Interviewer: The target is a Sphingobacterium response regulator, or possibly one domain of it: MKKRILIIDDKPAIGQLISIYLGNDYETHTVLSAVSAMEWLHNKNTVDLIISDYSMPEMNGFEFLMLLKGNELFKHIPIIFLSGEDSTATRIKLLENGADDFILKPFNPMELRLRINKALK

The starting design is a 92-residue minibinder: SRRERLKAEIERRFRERLAEYLRERRREDPNPSHAGRKRLIYSASQLAFDDILDELVAAPGLTPEEREEIFEHISRVALQVIEDMVDEVERQ

In silico complex, binder last:
């Protein structure tokens, strides 16, 4: 059975292109906000990995991370963040609070695939 | 070939968008520190990359295989461009 990946980015192009690249290996679903992600999670019981942009309107990636890790239903789901800014403080803050990885944009989709595989082990 | 022309065109547009974002950020912060120059490169590059990905998704007449190949190509180009620009900052 394919692993299920939830992709959160307010730019739908990212989710579409990642889905194309991961195509046959994973089942993907894209939402445009952290709020929509929480709604989707409450309507679906199975997500194996979350890939989330950090800079999102309304609820940023850290706020989203805290909601996930504070919820017994979702706190075990690994999460990888994508960010357009190389901030050591932000990276440390996310990793210290339970994020599994942090990837800069632009990113190589082959590298993303390898990090997905690592997070799913 | 068609694929080579598409790759060249999207690379040219990425560099054009990047230059536009860099000019905008230079007007907003005309004397950045050494670390600030690197931050400007990364932020401008992210914005240009996002714009180019939007263009790639919207481009008509591409097969999924072509979109995947071009996505991988522009990602590689963007990373190389960033590395070259950061190396130049480091030399100064």
């Amino acid at each position: 059975m394919k692993k299920r990946i939830l992709i959160i980015d307010d730019k739908p192009a990212i989710g579409q292109l990642i889905s194309i690249y991961l195509g046959n290996d994973y089942e993907t679903h894209t939402v445009l906000s952290a709020v929509s992600a929480m709604e989707w999670l409450h309507n679906k019981n199975t997500v194996d990995l979350i890939i989330s942009d950090y800079s999102m309107p309304e609820m940023n990636g850290f706020e989203f991370l805290m909601l996930l890790k504070g919820n017994e239903l979702f706190k075990h789901i690994p999460i990888i963040f994508l960010s357009g800014e190389d901030s050591t403080a932000t990276r440390i803050k996310l990793l210290e609070n339970g994020a599994d990885d942090f990837i800069l944009k632009p990113f190589n989709p082959m590298e993303l695939r390898l990090r997905i595989n690592k997070a799913l082990k | 070939s068609r694929r080579e022309r598409l790759k060249a065109e999207i690379e040219r547009r990425f560099r054009e968008r990047l230059a536009e974002y860099l000019r905008e950020r230079r007007r907003e912060d005309p004397n950045p520190s050494h670390a600030g120059r690197k931050r400007l490169i990364y932020s401008a590059s992210q914005l240009a990359f996002d714009d180019i990905l939007d263009e790639l998704v919207a481009a008509p007449g591409l097969t999924p295989e072509e979109r995947e190949e071009i996505f991988e190509h522009i990602s590689r180009v963007a990373l190389q461009v960033i590395e070259d620009m950061v190396d130049e900052v480091e030399r100064q």

Where do they meet?

Designer: Binder helices 2 and 3 cover a largely hydrophobic patch of the target, formed by helical residues including I14, L17 and Y21, and by the stretch from K105 to P109. Nothing here is measured: every structure and effect comes from a prediction.

Interviewer: The first round is Y42→G + L53→F + L56→G + R67→I. What happens?

Designer: Predicted binding is reduced, and the variant has no reliable placement on the target. In the starting design, L53 and L56 of helix 2 both rest on the target's L17, while Y42 and R67 are peripheral. Glycine removes side-chain packing and tends to destabilize helices, which may contribute, but no substitution is isolated.

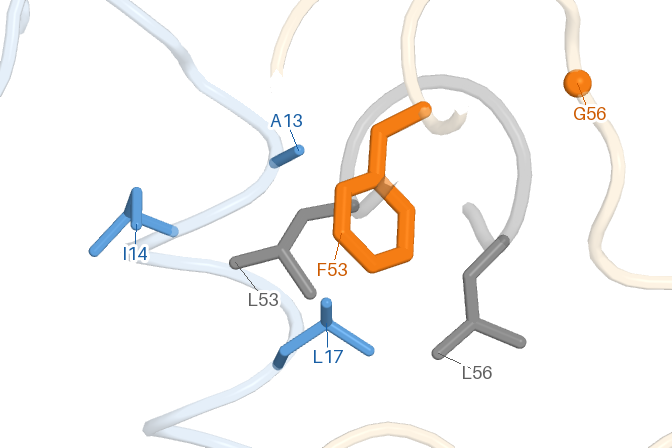
L53→F + L56→G overlaid on the earlier pose near target A13, I14 and L17, with old side chains gray, new ones orange and target residues blue. Here and below, any dashes link polar atoms that lie close in one sampled model; only those that persist from model to model count as bonds in the text.

Interviewer: What about F71→M, in helix 3?

Designer: It is predicted to be severely damaging. F71 sits against the target's L17, Y21, F107 and P109, bridging both halves of the site. Methionine leaves the complex poorly defined, suggesting that a flexible hydrophobic chain cannot replace the flat, rigid ring.

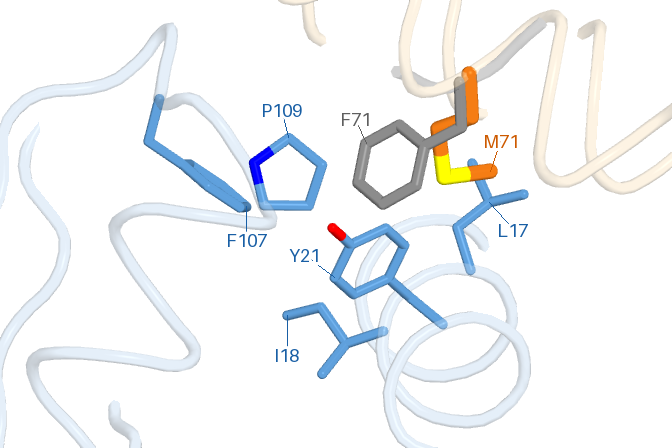
F71→M overlaid on the earlier pose, among target L17, Y21, F107 and P109.

Interviewer: And D54→G + L56→F + F71→M + E72→N?

Designer: Predicted affinity falls sharply, with no trustworthy pose. The binder's L56 lies on target L17 and its E72 on P109, while D54 only grazes K11 and A13. Since F71→M is costly alone, this says little about the others.

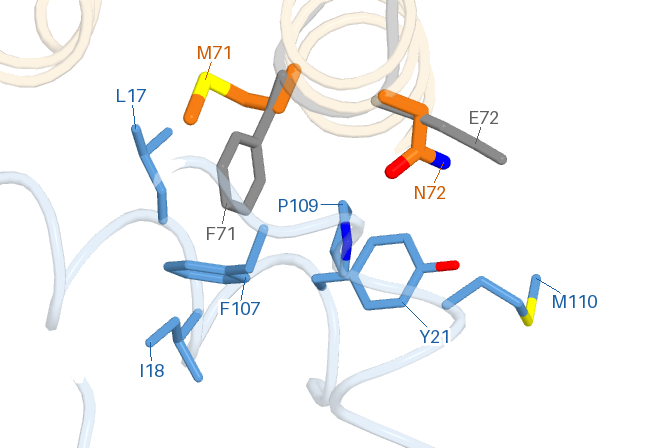
F71→M + E72→N overlaid on the earlier pose, beside target Y21, F107 and P109.

Interviewer: How does D54→S + E68→Y fare?

Designer: The predicted effect is negative. E68, in helix 3, leans on the target's Y21. Tyrosine could in principle stack there, but no convincing arrangement emerges, and its effect cannot be separated from losing the charge at 54.

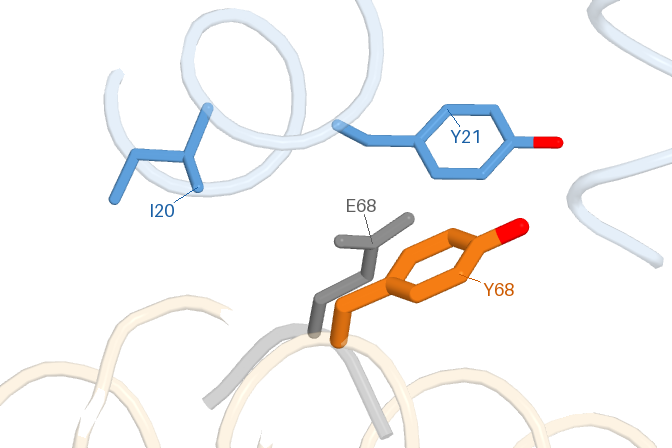
E68→Y beside target I20 and Y21.

Interviewer: Next is S75→W, in helix 3.

Designer: That is computed to be unfavorable. Serine donates a hydrogen bond to the backbone of target F107, which brings the chains close together. The tryptophan variant's position is uncertain; its large ring probably neither fits nor preserves that bond.

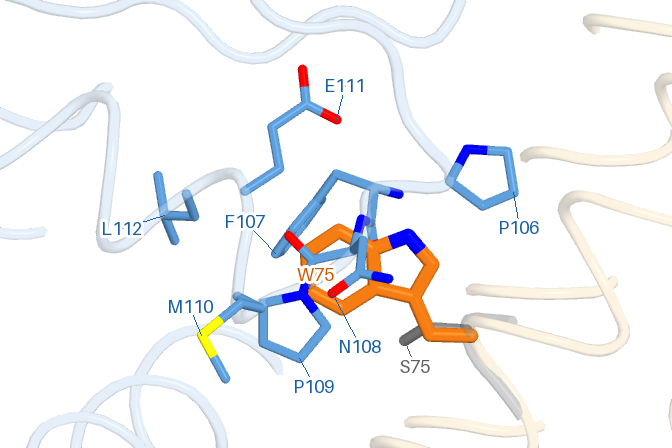
S75→W overlaid on the earlier pose, near target P106, F107, N108 and P109.

Interviewer: What does D50→W + F71→I do?

Designer: Predicted binding is greatly reduced, and the docking becomes unreliable. D50, in helix 2, lies against the target's K11. Losing the ring at 71 again is a plausible cause, though the bulky tryptophan may share the blame.

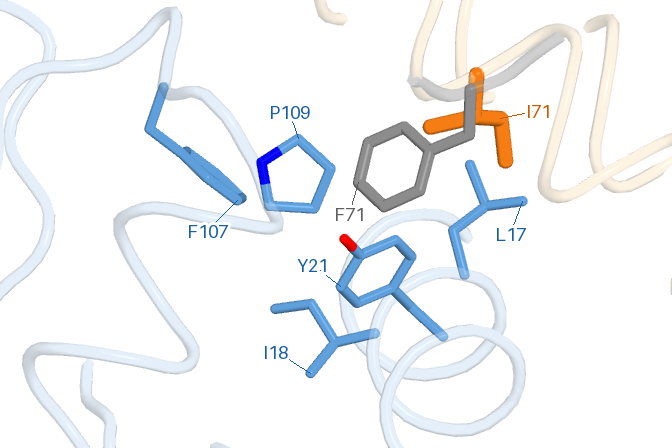
F71→I overlaid on the earlier pose, among target L17, Y21, F107 and P109.

Interviewer: And E72→Q alone?

Designer: The predicted effect is strongly negative, leaving no dependable pose. Glutamine keeps nearly the same shape but drops the charge, so the carboxylate may matter. Glutamate's contact with target P109 doesn't explain why.

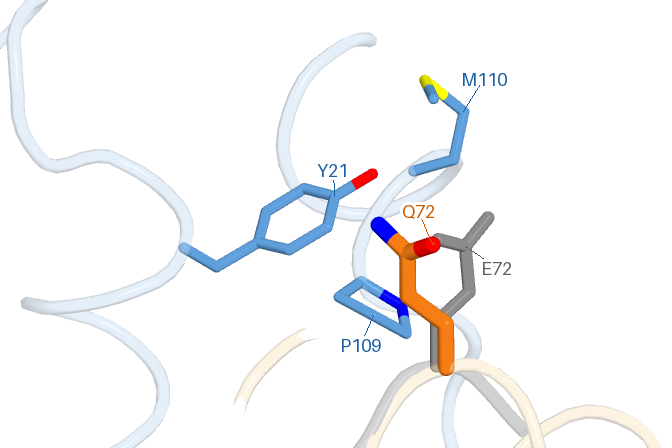
E72→Q overlaid on the earlier pose, near target Y21, P109 and M110.

Interviewer: What comes of F49→L + A78→E?

Designer: Predicted affinity drops steeply, and the binder finds no clear seat. F49 in helix 2 and A78 in helix 3 both press on the target's P106. Prolines pack well against aromatic rings, so removing one and adding a charge nearby could each hurt.

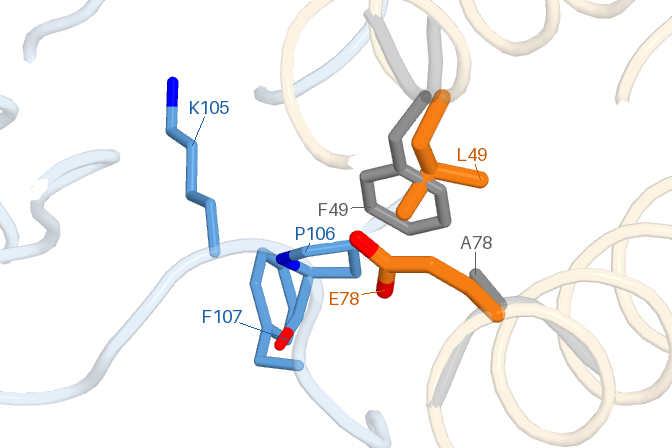
F49→L + A78→E overlaid on the earlier pose, by target K105, P106 and F107.

Interviewer: How about F49→W?

Designer: It is predicted to be highly advantageous, and this variant becomes the incumbent. Where phenylalanine meets only the target's P106, tryptophan also reaches I14, K105 and F107. The broader ring appears to fill space between the target's helix and loop.

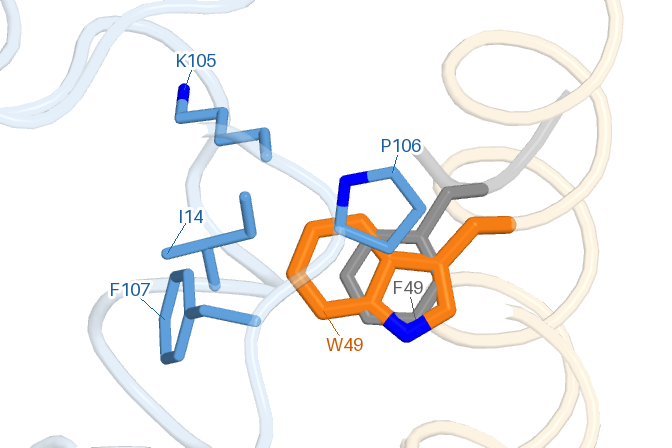
F49→W with target I14, K105, P106 and F107.

Interviewer: Then comes I10→Y + P64→D.

Designer: Predicted binding is improved, so both carry forward. Position 10, in helix 1, makes no lasting target contact with either side chain. In helix 3, D64 settles against target I20, which proline only brushed, while the binder's L53 loses I14. Aspartate often suits the start of a helix, but the contacts don't reveal which substitution helps.

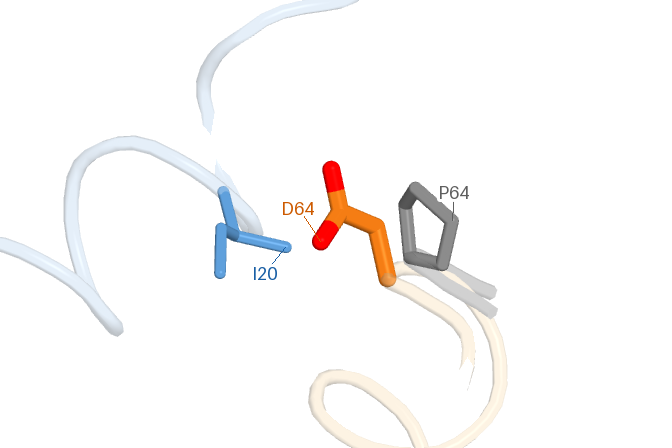
P64→D next to target I20.

Interviewer: What is the result of E68→L + E72→D?

Designer: The pair is computed to be unfavorable against the incumbent. L68 keeps the target's Y21 and adds I20. The shorter D72 hydrogen-bonds to N108 but gives up the contacts E72 now has with Y21, P109 and M110. Charge alone may therefore be insufficient at 72, although leucine could also be responsible.

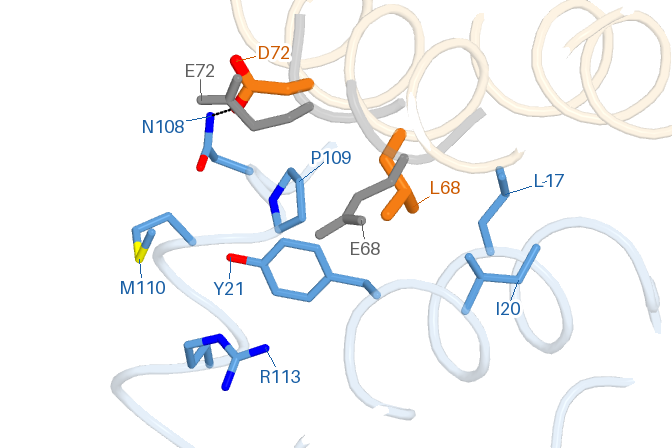
E68→L + E72→D near target I20, Y21, N108 and P109.

Interviewer: And D50→F + E72→M?

Designer: Predicted affinity falls a long way, and no credible pose remains. The binder loses an acid beside target K11 and another beside P109. That fits the earlier sensitivity of E72, without clearing phenylalanine at 50.

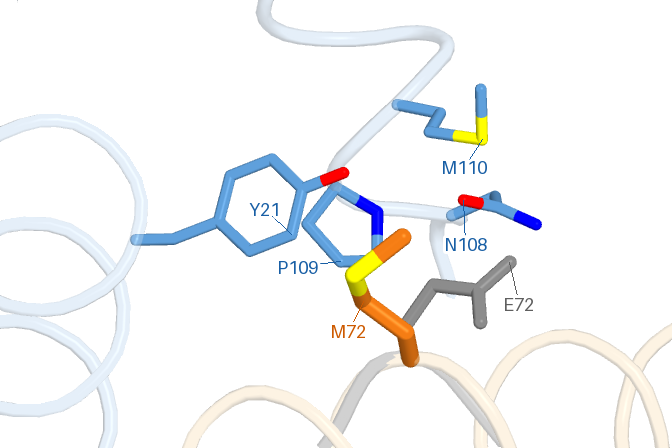
E72→M overlaid on the earlier pose, by target Y21, N108, P109 and M110.

Interviewer: Now take S45→Y + W49→F + D64→P + A78→T.

Designer: Together they are predicted to be very damaging. Y45, in helix 2, gains packing on target K105 and P106 and a hydrogen bond to the K105 backbone, and T78 stays on P106. But F49 retreats to P106 alone, P64 hardly reaches I20, and the binder's S75 loses its hydrogen bond. Undoing the tryptophan probably accounts for much of the loss.

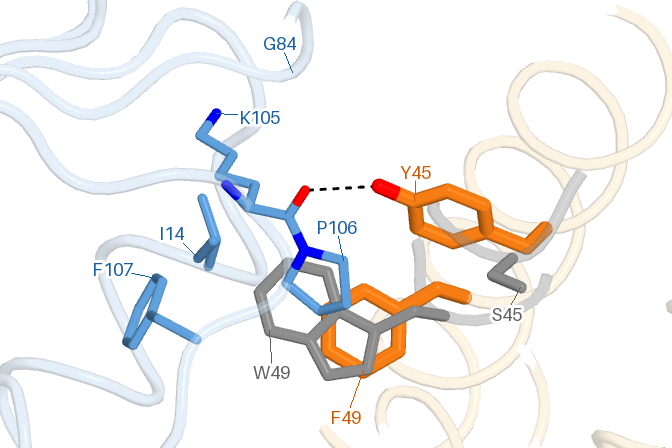
S45→Y + W49→F near target I14, K105, P106 and F107.

Interviewer: What about L40→R + Y42→K + D50→L + R67→Q?

Designer: The predicted effect is positive, making this the new incumbent. In helix 2, K42 forms a salt bridge with target D86, where tyrosine had no stable contact, and L50 keeps K11 while adding I14. The binder's Q46 also gains hydrogen bonds to the backbone of G84 and K105. R40 stays off the target, and Q67 remains marginal. Charge pairing and extra hydrophobic cover are both plausible contributors, but neither is isolated.

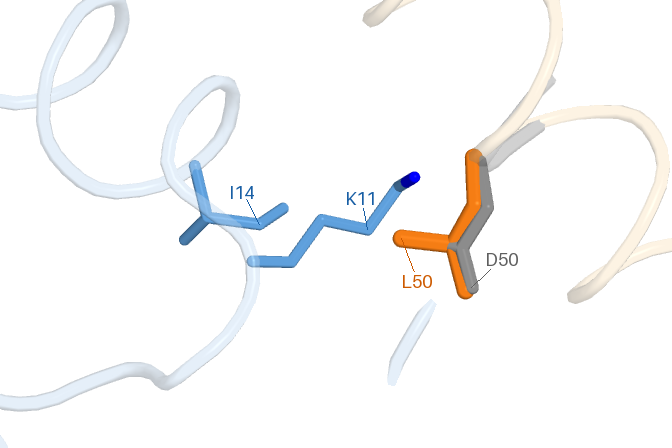
D50→L beside target K11 and I14.

Interviewer: What does R76→K do, in helix 3?

Designer: Predicted binding is essentially unchanged, and the incumbent keeps arginine. Both basic side chains merely skim the target's N108. The binder's E72 trades its contacts with N108 for a hydrogen bond to Y21, apparently an even exchange.

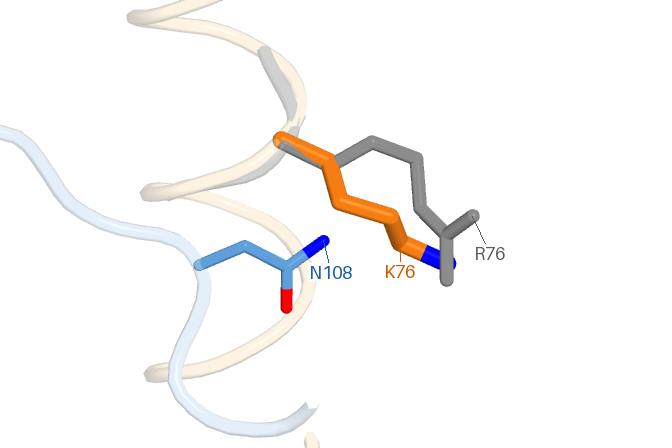
R76→K near target N108.

Interviewer: And V57→H + E72→A + R76→Y + L79→F?

Designer: Predicted affinity falls. H57, in helix 2, keeps target A13 and Q16 but loses valine's contact with L17. A72 cannot make glutamate's hydrogen bond to N108, Y76 stays peripheral, and F79 meets F107 and N108 as leucine does. The binder's Q46 also loses its backbone hydrogen bonds. Any of these losses could contribute.

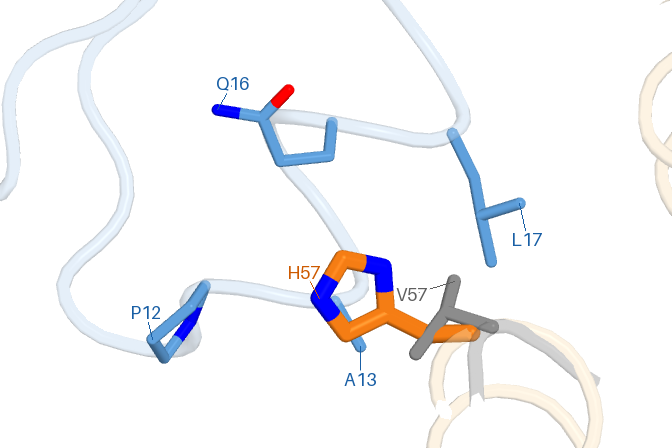
V57→H with target A13, Q16 and L17.

Interviewer: How does L56→Y turn out?

Designer: It is computed to be highly unfavorable. Tyrosine still touches the target's L17, but the binder's V57 loses Q16 and its E72 stops packing against N108. The larger, more polar ring may disturb the fit, though these modest shifts hardly explain so large an effect.

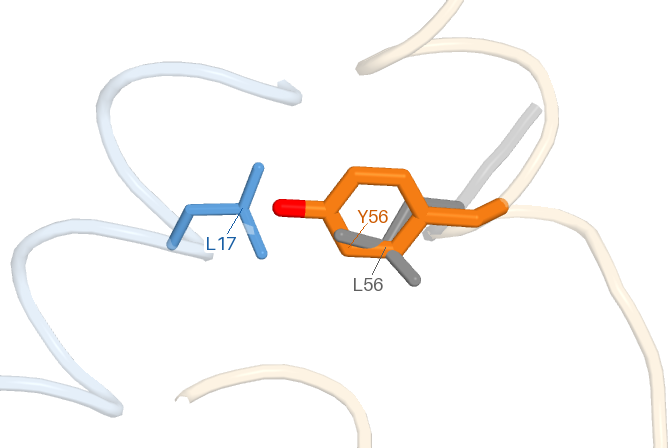
L56→Y beside target L17.

Interviewer: Which design is best overall?

Designer: The one combining F49→W, I10→Y + P64→D, and L40→R + Y42→K + D50→L + R67→Q. Its modelled interface is confident, and its predicted binding is greatly improved over the start.

Its sequence is: SRRERLKAEYERRFRERLAEYLRERRREDPNPSHAGRKRRIKSASQLAWLDILDELVAAPGLTDEEQEEIFEHISRVALQVIEDMVDEVERQ

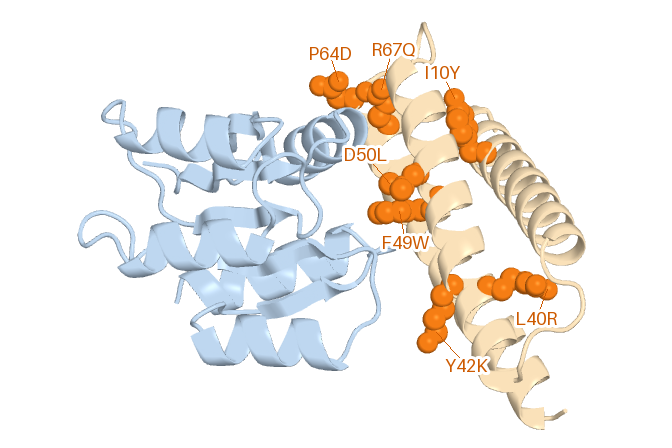
The final complex, with the target pale blue, the binder pale orange and side chains that differ from the start as orange spheres.

Interviewer: So what does this target want from a binder?

Designer: The predictions favor a hydrophobic core anchored by aromatic rings. Tryptophan at binder position 49 spans target I14 and K105 through F107, and is the clearest individual gain. Phenylalanine at 71 covers L17, I18, Y21, F107 and P109. Around them, the best design uses aliphatic side chains: L50 on I14, then L53, L56 and V57 on L17, and A78, L79 and I82 along P106 to N108.

On the polar side, they favor a small hydrogen-bond donor at binder position 75 for the F107 backbone, and glutamate at 72 beside N108 and P109. The binder's Q46 bonds to the target backbone, while its K42 and D54 pair with target D86 and K11, though their individual worth is untested.

The predictions argue against giving up the ring at 71, shrinking the one at 49, neutralizing E72, or placing tyrosine at 56 or tryptophan at 75. Extra bulk is favored where the target seems to leave room, as at 49, and a new contact can cost more than it gives if established ones are lost.